# Shaping a minibinder for a MaoC-like domain

The target is the N-terminal domain of a bacterial MaoC-like dehydratase domain-containing protein.

Target sequence: MYLDKFKIKDQLCEFDIELNEEYIFDYYNSCGINFHDYQYVFPTELATLSLKYFLEKFPIPNGSIHTSQEIEITTPIKIGSKLTCRAFLDSIKEIRGRGIVIVNIKYTKSKKILGHANATLLVPLS

Starting minibinder, 66 residues: MSLLDAVHKAFLRSISKSLKEIAKRIKEAFAEELRKLGIKPARVEVEIDGEIPPGPFRLRVRAIFD

Here is the predicted structure of the unmutated complex.
């Protein structure tokens, strides 16, 4: 099963992301949205980018389903910030013939936790 | 398109609306992406708390199965 070589609360990986305006505004423009005066990263953008980087290191198995997402940001994050993302195995178990994995990603700047995101993945047992 | 990308786009397109409308748009986008995969949950739940940045913010979206 996906990530079954780790224990609950293990750190799975650590990576830095830079939330530069070019990347963020390119995404906004592709949606037809202009936010020229906006200085802060939307939490959904942060979660999208960090999960992409995580899945590059730990590709999700074919047939997996992303069934839940939680995002909590307690300290606003300015565009242009560089963050350290730390991913943890929050939960891994079998229910009704499916694997259920929860990955927690914590966002840190200058040793202060600014928020986190939890992704819930239904994965094949094999 | 990934599920999280769809949620993010729904959030952006509705950001000038009330939190209730944002939640509705996210719910619809999440359900549509699951439908494209042939997955039919009993319902999709969305919770949004806090303020659109620069304030504190919490979002939860999840598919509920019977």
């Amino acid at each position: 099963m996906y990530l079954d070589k780790f224990k609950i609360k293990d750190q799975l990986c650590e990576f830095d992301i830079e939330l530069n305006e070019e990347y963020i505004f390119d995404y906004y423009n592709s949606c037809g949205i202009n936010f020229h005066d906006y200085q802060y990263v939307f939490p959904t953008e942060l979660a999208t980018l960090s999960l992409k980087y995580f899945l590059e290191k730990f590709p999700i198995p074919n047939g997996s389903i992303h069934t839940s997402q939680e995002i909590e940001i307690t300290t606003p994050i300015k565009i242009g910030s560089k963050l350290t993302c730390r991913a943890f195995l929050d939960s891994i178990k079998e229910i009704r013939g499916r694997g259920i994995v929860i990955v927690n990603i914590k966002y840190t700047k200058s040793k202060k936790i600014l928020g986190h995101a939890n992704a819930t993945l239904l994965v094949p047992l094999s | 398109m990934s599920l999280l990308d769809a949620v993010h786009k729904a959030f952006l397109r509705s950001i000038s609306k009330s939190l209730k409308e944002i939640a509705k748009r996210i719910k619809e986008a999440f359900a549509e992406e699951l439908r494209k995969l042939g997955i039919k949950p009993a319902r999709v739940e969305v919770e949004i708390d806090g303020e659109i940045p620069p304030g504190p913010f919490r979002l939860r979206v999840r598919a509920i199965f019977d």

The target's site combines a strand running from Ile65 to Ile73, a helical surface including Tyr27, Thr44 and Thr48, and a loop carrying Phe42. The binder meets it with two helices, loops and a strand.

All structures and outcomes here are model predictions, so experiments could tell a different story. Each trial mutates the best binder so far, called the reference.

## The strand and the Phe42 patch

Problem: Is binding worse or better with P53R and R60K?

Solution: Neither; predicted binding is about unchanged. Binder loop residue 53 gives up target Tyr38, Phe42 and Pro43, while Lys60 still touches target Glu70. Binder Arg58 loses its salt bridge to Glu70, suggesting that this link is dispensable. The reference stays.

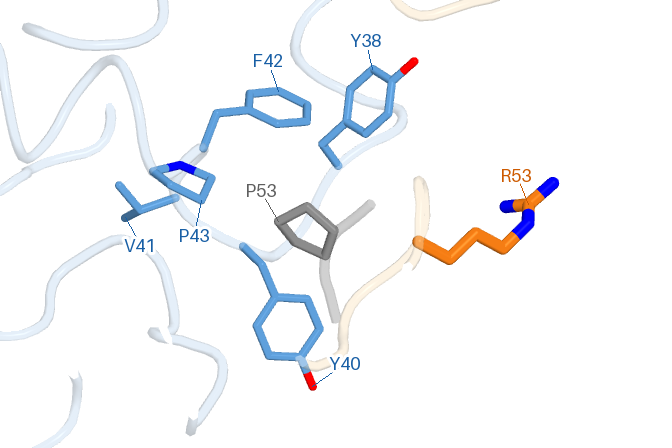
P53R near target Tyr38, Phe42 and Pro43, with the old side chain gray, the new orange and target residues blue. These views use one predicted model apiece and draw its polar contacts as dashes; the text follows the consensus of the predictions, so the two can differ.

Problem: Is binding lower or higher after L3F, L4A and F57Y?

Solution: Much lower, by prediction. Binder positions 3 and 57 keep their partners. But Leu4, in the first helix, nestles among target Ala47, Thr48, Leu51, His66 and Gln69, whereas alanine only grazes Thr48. That lost packing is the likeliest cause.

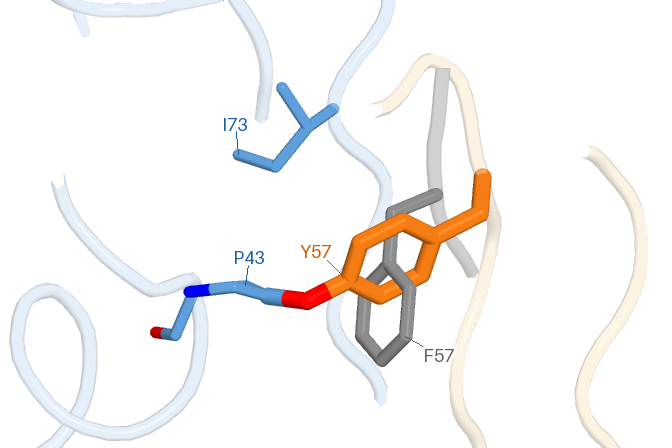
F57Y beside target Pro43 and Ile73.

Problem: Tighter or looser binding after F11A, I15A and F57L?

Solution: Tighter, in the model. The binder's new alanines keep target Phe42 but release Thr44 and Phe35. Leu57 retains its backbone bond to target Ile73 and adds Phe42, which binder Ile22 now reaches too. Smaller side chains may let the binder settle around this ring. All three mutations carry forward.

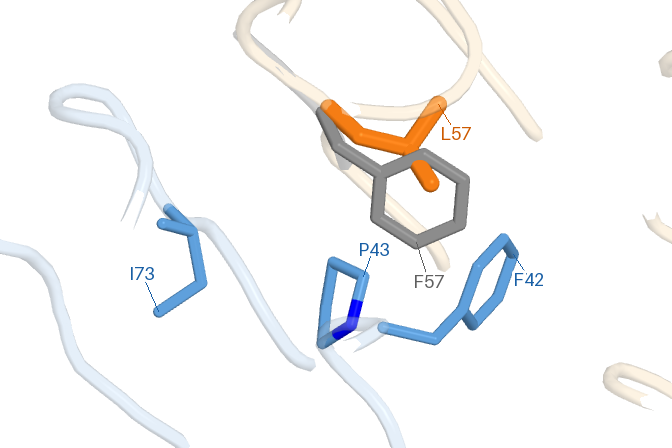
F57L beside target Phe42, Pro43 and Ile73.

Problem: If L59H and F65R were the only differences from the reference, would binding remain the same?

Solution: No, it is predicted to fall sharply, with no reliable placement of the binder. In the reference, binder Leu59 pairs its backbone with target Ile71, and Phe65 brushes target Thr67. Making both polar may disturb the strand.

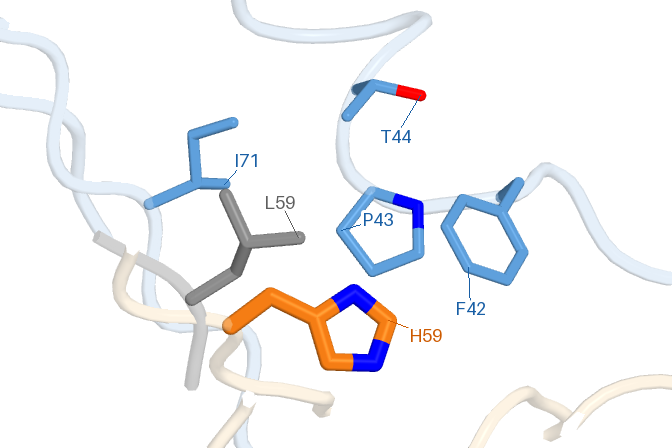
L59H, overlaid on the reference pose, near target Thr44 and Ile71.

Problem: What verdict would you give F30S and L57N?

Solution: Strongly unfavourable; predicted binding goes down. Binder position 30, in the second helix, lets go of target Thr67. Asn57 keeps its backbone bond but leaves target Phe42 and Pro43. Both spots seem to prefer nonpolar side chains.

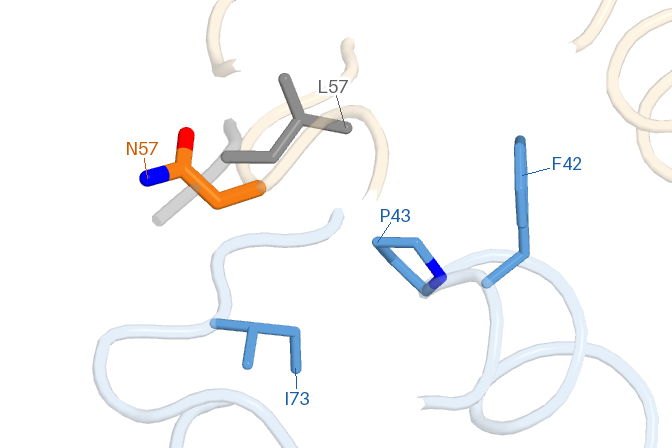
L57N beside target Phe42, Pro43 and Ile73.

## The helices and neighbouring loops

Problem: Is binding worse or better with D5E, L12V and P53H?

Solution: Better, by prediction. The binder's longer Glu5 trades a hydrogen bond to target Tyr27 for a salt bridge with Lys52. Val12 exchanges target Tyr27 for Phe42, and His53 offers the backbone of target Tyr40 a hydrogen bond that proline cannot donate. Any of these could help, and all join the reference.

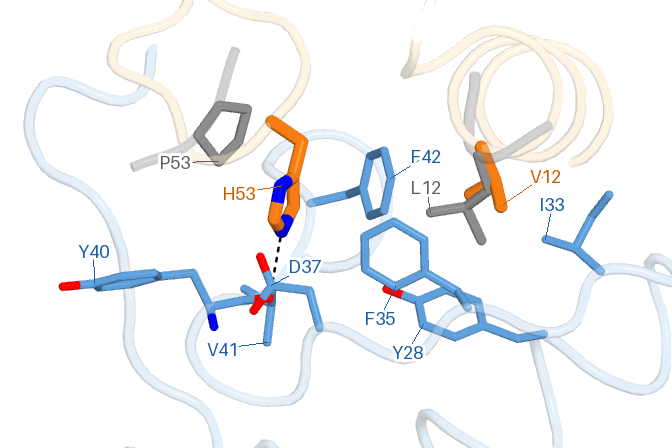
L12V and P53H among target Tyr28, Ile33, Tyr40 and Phe42.

Problem: Is binding lower or higher after L4Y, L59Y and F65Y?

Solution: Far lower in the model, which finds no convincing complex. Binder Leu4 fits against target Ala47, Thr48 and Leu51, and Leu59 against Ile71, so bulky, polar-tipped tyrosines may be hard to accommodate. Position 65 has little contact to lose.

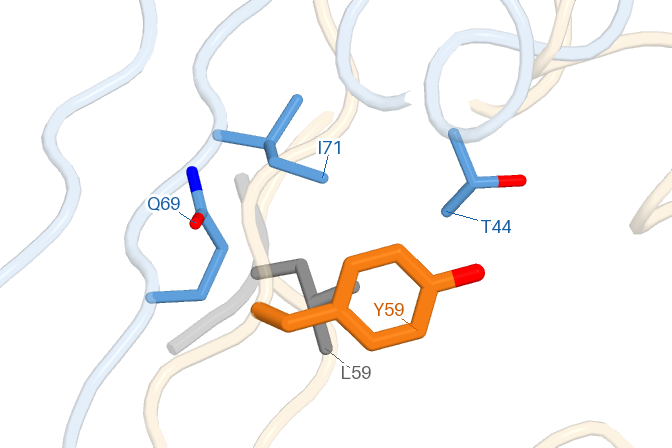
L59Y, overlaid on the reference pose, near target Gln69 and Ile71.

Problem: Tighter or looser binding after L34I and I52D?

Solution: Much looser, by prediction, and the binder's position becomes uncertain. Binder Leu34 only skims target Ile65 and His66, as Ile52 does Phe42 and Pro43. Such faint contacts explain little; the binder's own fold may suffer.

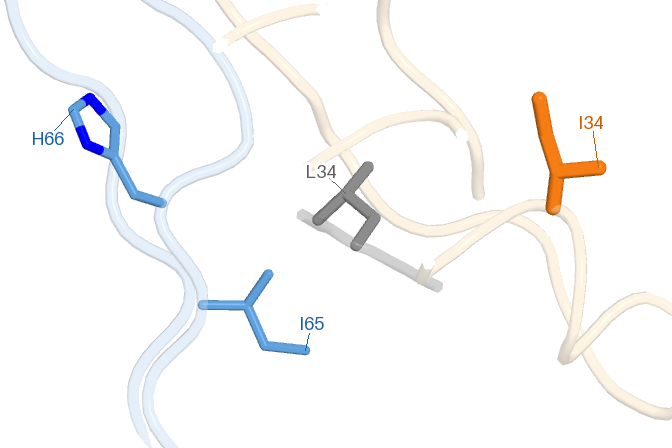
L34I, overlaid on the reference pose, near target Ile65 and His66.

Problem: With L3N, V12L and I52K as the only differences, would binding remain the same?

Solution: No, predicted binding drops steeply, without a trustworthy pose. Binder Leu3 normally leans on target His66, and Val12 on Tyr28, Ile33 and Phe42. Leu12 merely restores the starting residue, so suspicion falls more on Asn3 or another charge at 52.

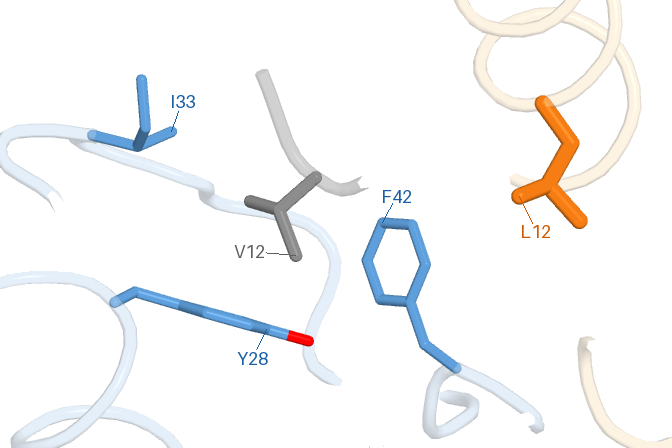
V12L, overlaid on the reference pose, near target Tyr28, Ile33 and Phe42.

## The strand and its approach loop

Problem: What verdict would you give R58K and L59F?

Solution: Neutral; predicted binding is flat. Binder position 58 loosens its contact with target Glu72, while Phe59 preserves both backbone pairing and packing with target Ile71. A nonpolar ring appears to fit here, but the reference keeps leucine.

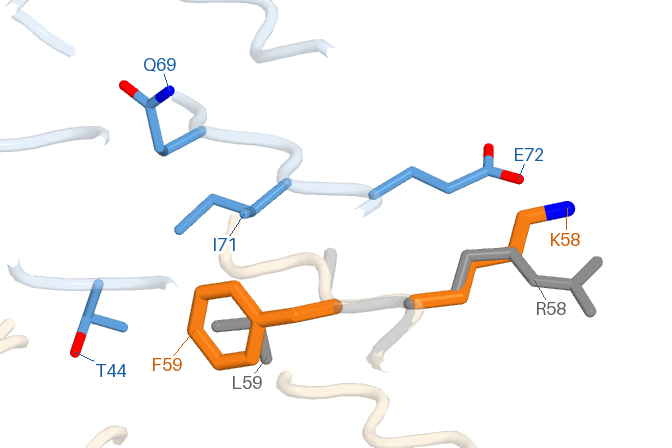
L59F and R58K near target Ile71 and Glu72.

Problem: Is binding worse or better with K9R, P54A and P56D?

Solution: Far worse in the model, with no settled binding mode. Binder Lys9 hardly reaches target Tyr27, but Pro54 rests against target Tyr40 and Pro76, and Pro56 against Thr74. Replacing the prolines probably costs both packing and loop stiffness.

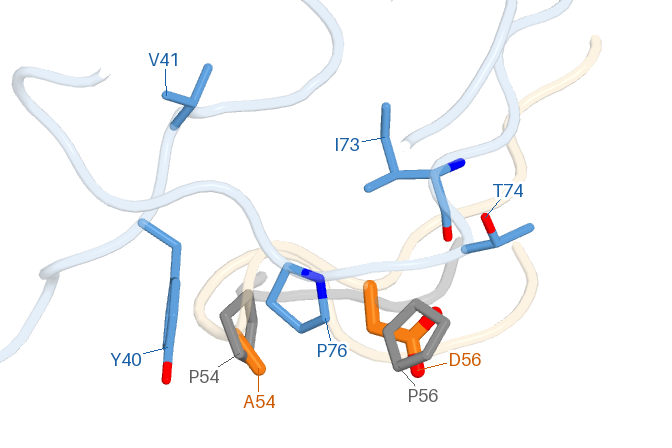
P54A and P56D near target Tyr40, Thr74 and Pro76.

## Around Thr44 and Phe42

Problem: Is binding lower or higher after E5Q, H8R and A15V?

Solution: Much lower, by prediction, and no mutated residue holds a lasting contact. Binder position 5 loses its salt bridge to target Lys52, and position 15 leaves Phe42. His8's hydrogen bond to target Thr44 and packing with Tyr27, Phe42 and Glu45 vanish too; arginine may be too long for that niche.

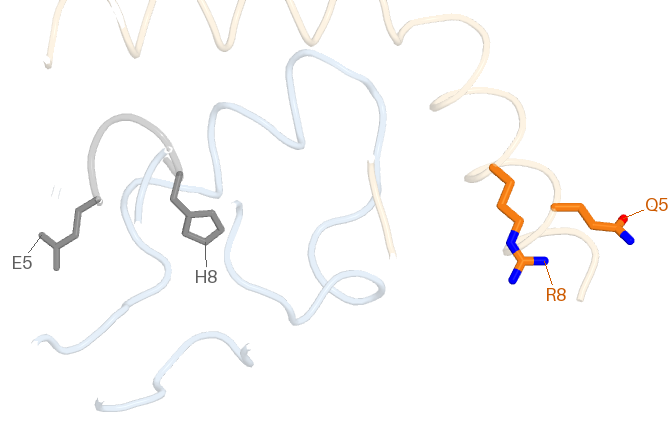
H8R and E5Q, with the old binder overlaid on the new pose and no target residue near enough to draw.

Problem: Tighter or looser binding after I39M, H53Y and F65Y?

Solution: Far looser in the model, which cannot place the binder confidently. In the reference, binder Ile39 touches target Ile65, His53 bonds to target Tyr40's backbone, and Phe65 is peripheral. Since Arg53 was tolerated earlier without steady contacts, losing that bond seems an incomplete explanation.

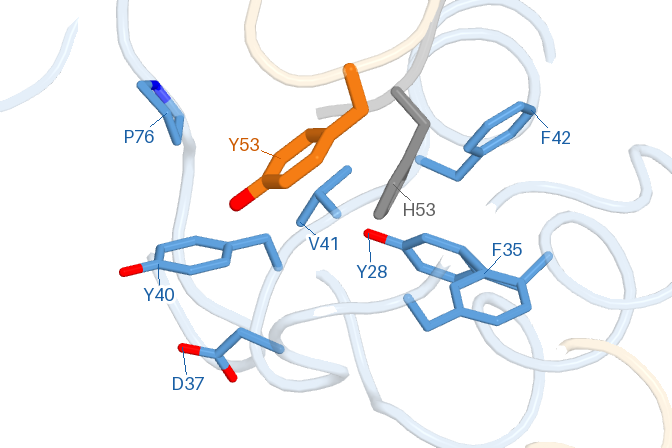
H53Y near target Tyr40 and Phe42.

Problem: If only K9R and L57V changed, would binding remain the same?

Solution: Yes, the prediction is about level, and the reference stays. Binder Arg9 now reaches target Cys31, and Val57 keeps leucine's contacts with target Pro43 and Ile73. This points to the proline mutations as the trouble when K9R appeared before.

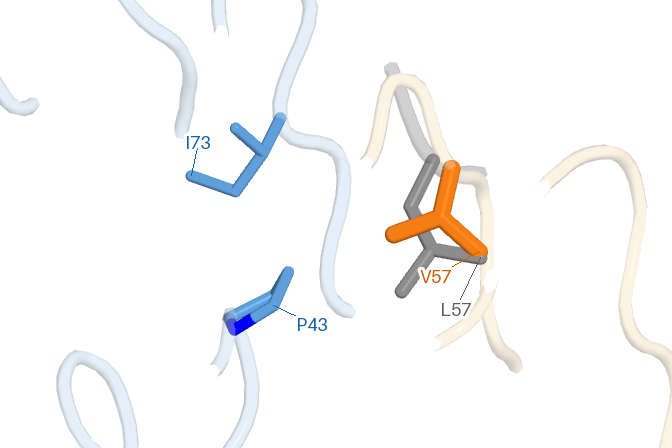
L57V beside target Pro43 and Ile73.

## Along the target's strand edge

Problem: What verdict would you give R13V, F30P and L59W?

Solution: Strongly unfavourable, by prediction, with no dependable pose. Binder Arg13, Phe30 and Leu59 ordinarily touch target Ile33, Thr67 and Ile71, respectively. Proline may break the second helix, and tryptophan may exceed the room that phenylalanine finds at 59.

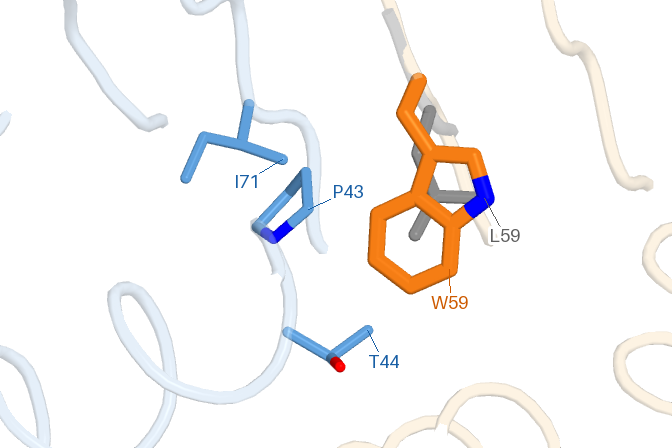
L59W, overlaid on the reference pose, near target Pro43, Thr44 and Ile71.

Problem: Is binding worse or better with M1L, F30Y and V61T?

Solution: Worse, in the model. Binder Leu1 keeps target Leu51 and Lys52, and Thr61 keeps the strand pairing. Tyr30 swaps packing against target Thr67 for backbone hydrogen bonds there and nearby, while binder Leu4 loses its bond to target Thr48. Partly burying new hydroxyls may cost more than it returns.

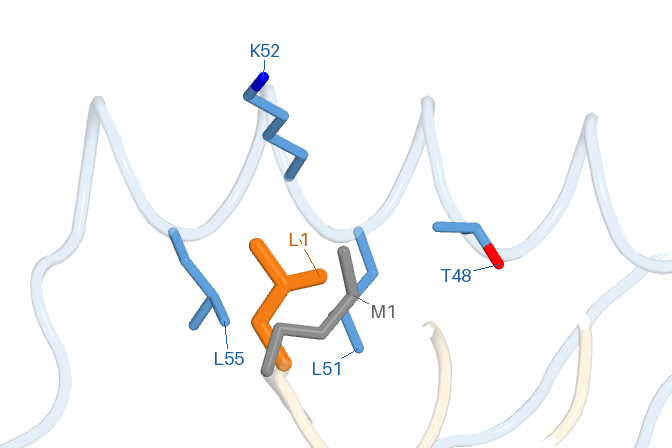
M1L near target Leu51 and Lys52.

Problem: Is binding lower or higher after L3T and V61I?

Solution: Higher, by prediction. Binder Thr3 keeps its contact with target His66 and adds a hydrogen bond. Ile61 maintains backbone bonds to target Ser68 and Gln69, while binder Phe30 and Ala63 gain packing with His66 and Thr67, respectively. The pair seems to snug up this end, and both are kept.

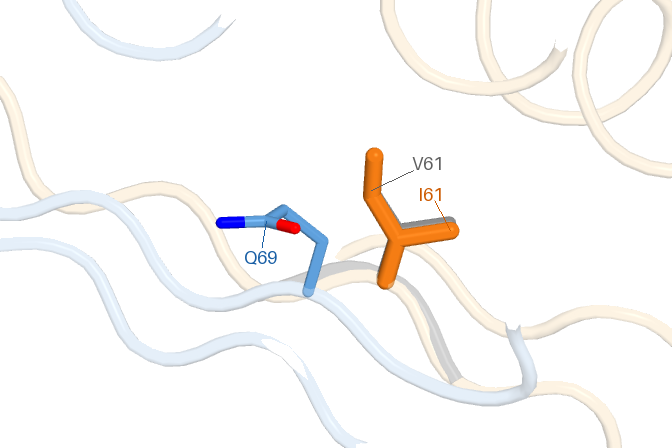
V61I beside target Gln69.

## What this target wants

The best design carries L3T, D5E, F11A, L12V, I15A, P53H, F57L and V61I. It is predicted to bind far better than the start, with a confidently modelled interface.

Final sequence: MSTLEAVHKAAVRSASKSLKEIAKRIKEAFAEELRKLGIKPARVEVEIDGEIHPGPLRLRIRAIFD

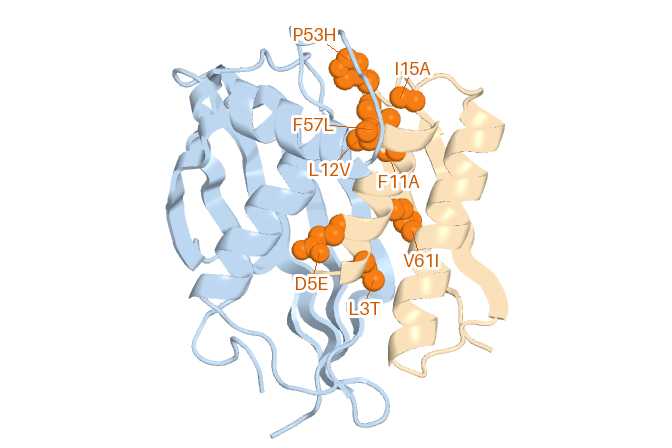
The final complex, with the target pale blue, the binder pale orange and mutated side chains as orange spheres.

The predictions favour a binder strand whose positions 57, 59, 61 and 63 pair with target Ile73, Ile71, Gln69 and Thr67. Nonpolar side chains suit it: leucine or valine at 57, leucine or phenylalanine at 59, and isoleucine at 61.

On the binder's first helix, they favour Leu4 against target Thr48 and Leu51, His8 bonding to Thr44, and Thr3 bonding to His66. Around target Phe42, compact side chains at binder positions 11, 12 and 15 do well, together with His53. Binder Phe30, Pro54 and Pro56 look worth preserving.

The predictions discourage shrinking or enlarging binder Leu4, putting arginine at 8, charging position 52, and placing polar or oversized side chains at 30, 57 or 59. Because every trial combines mutations, these preferences remain inferences.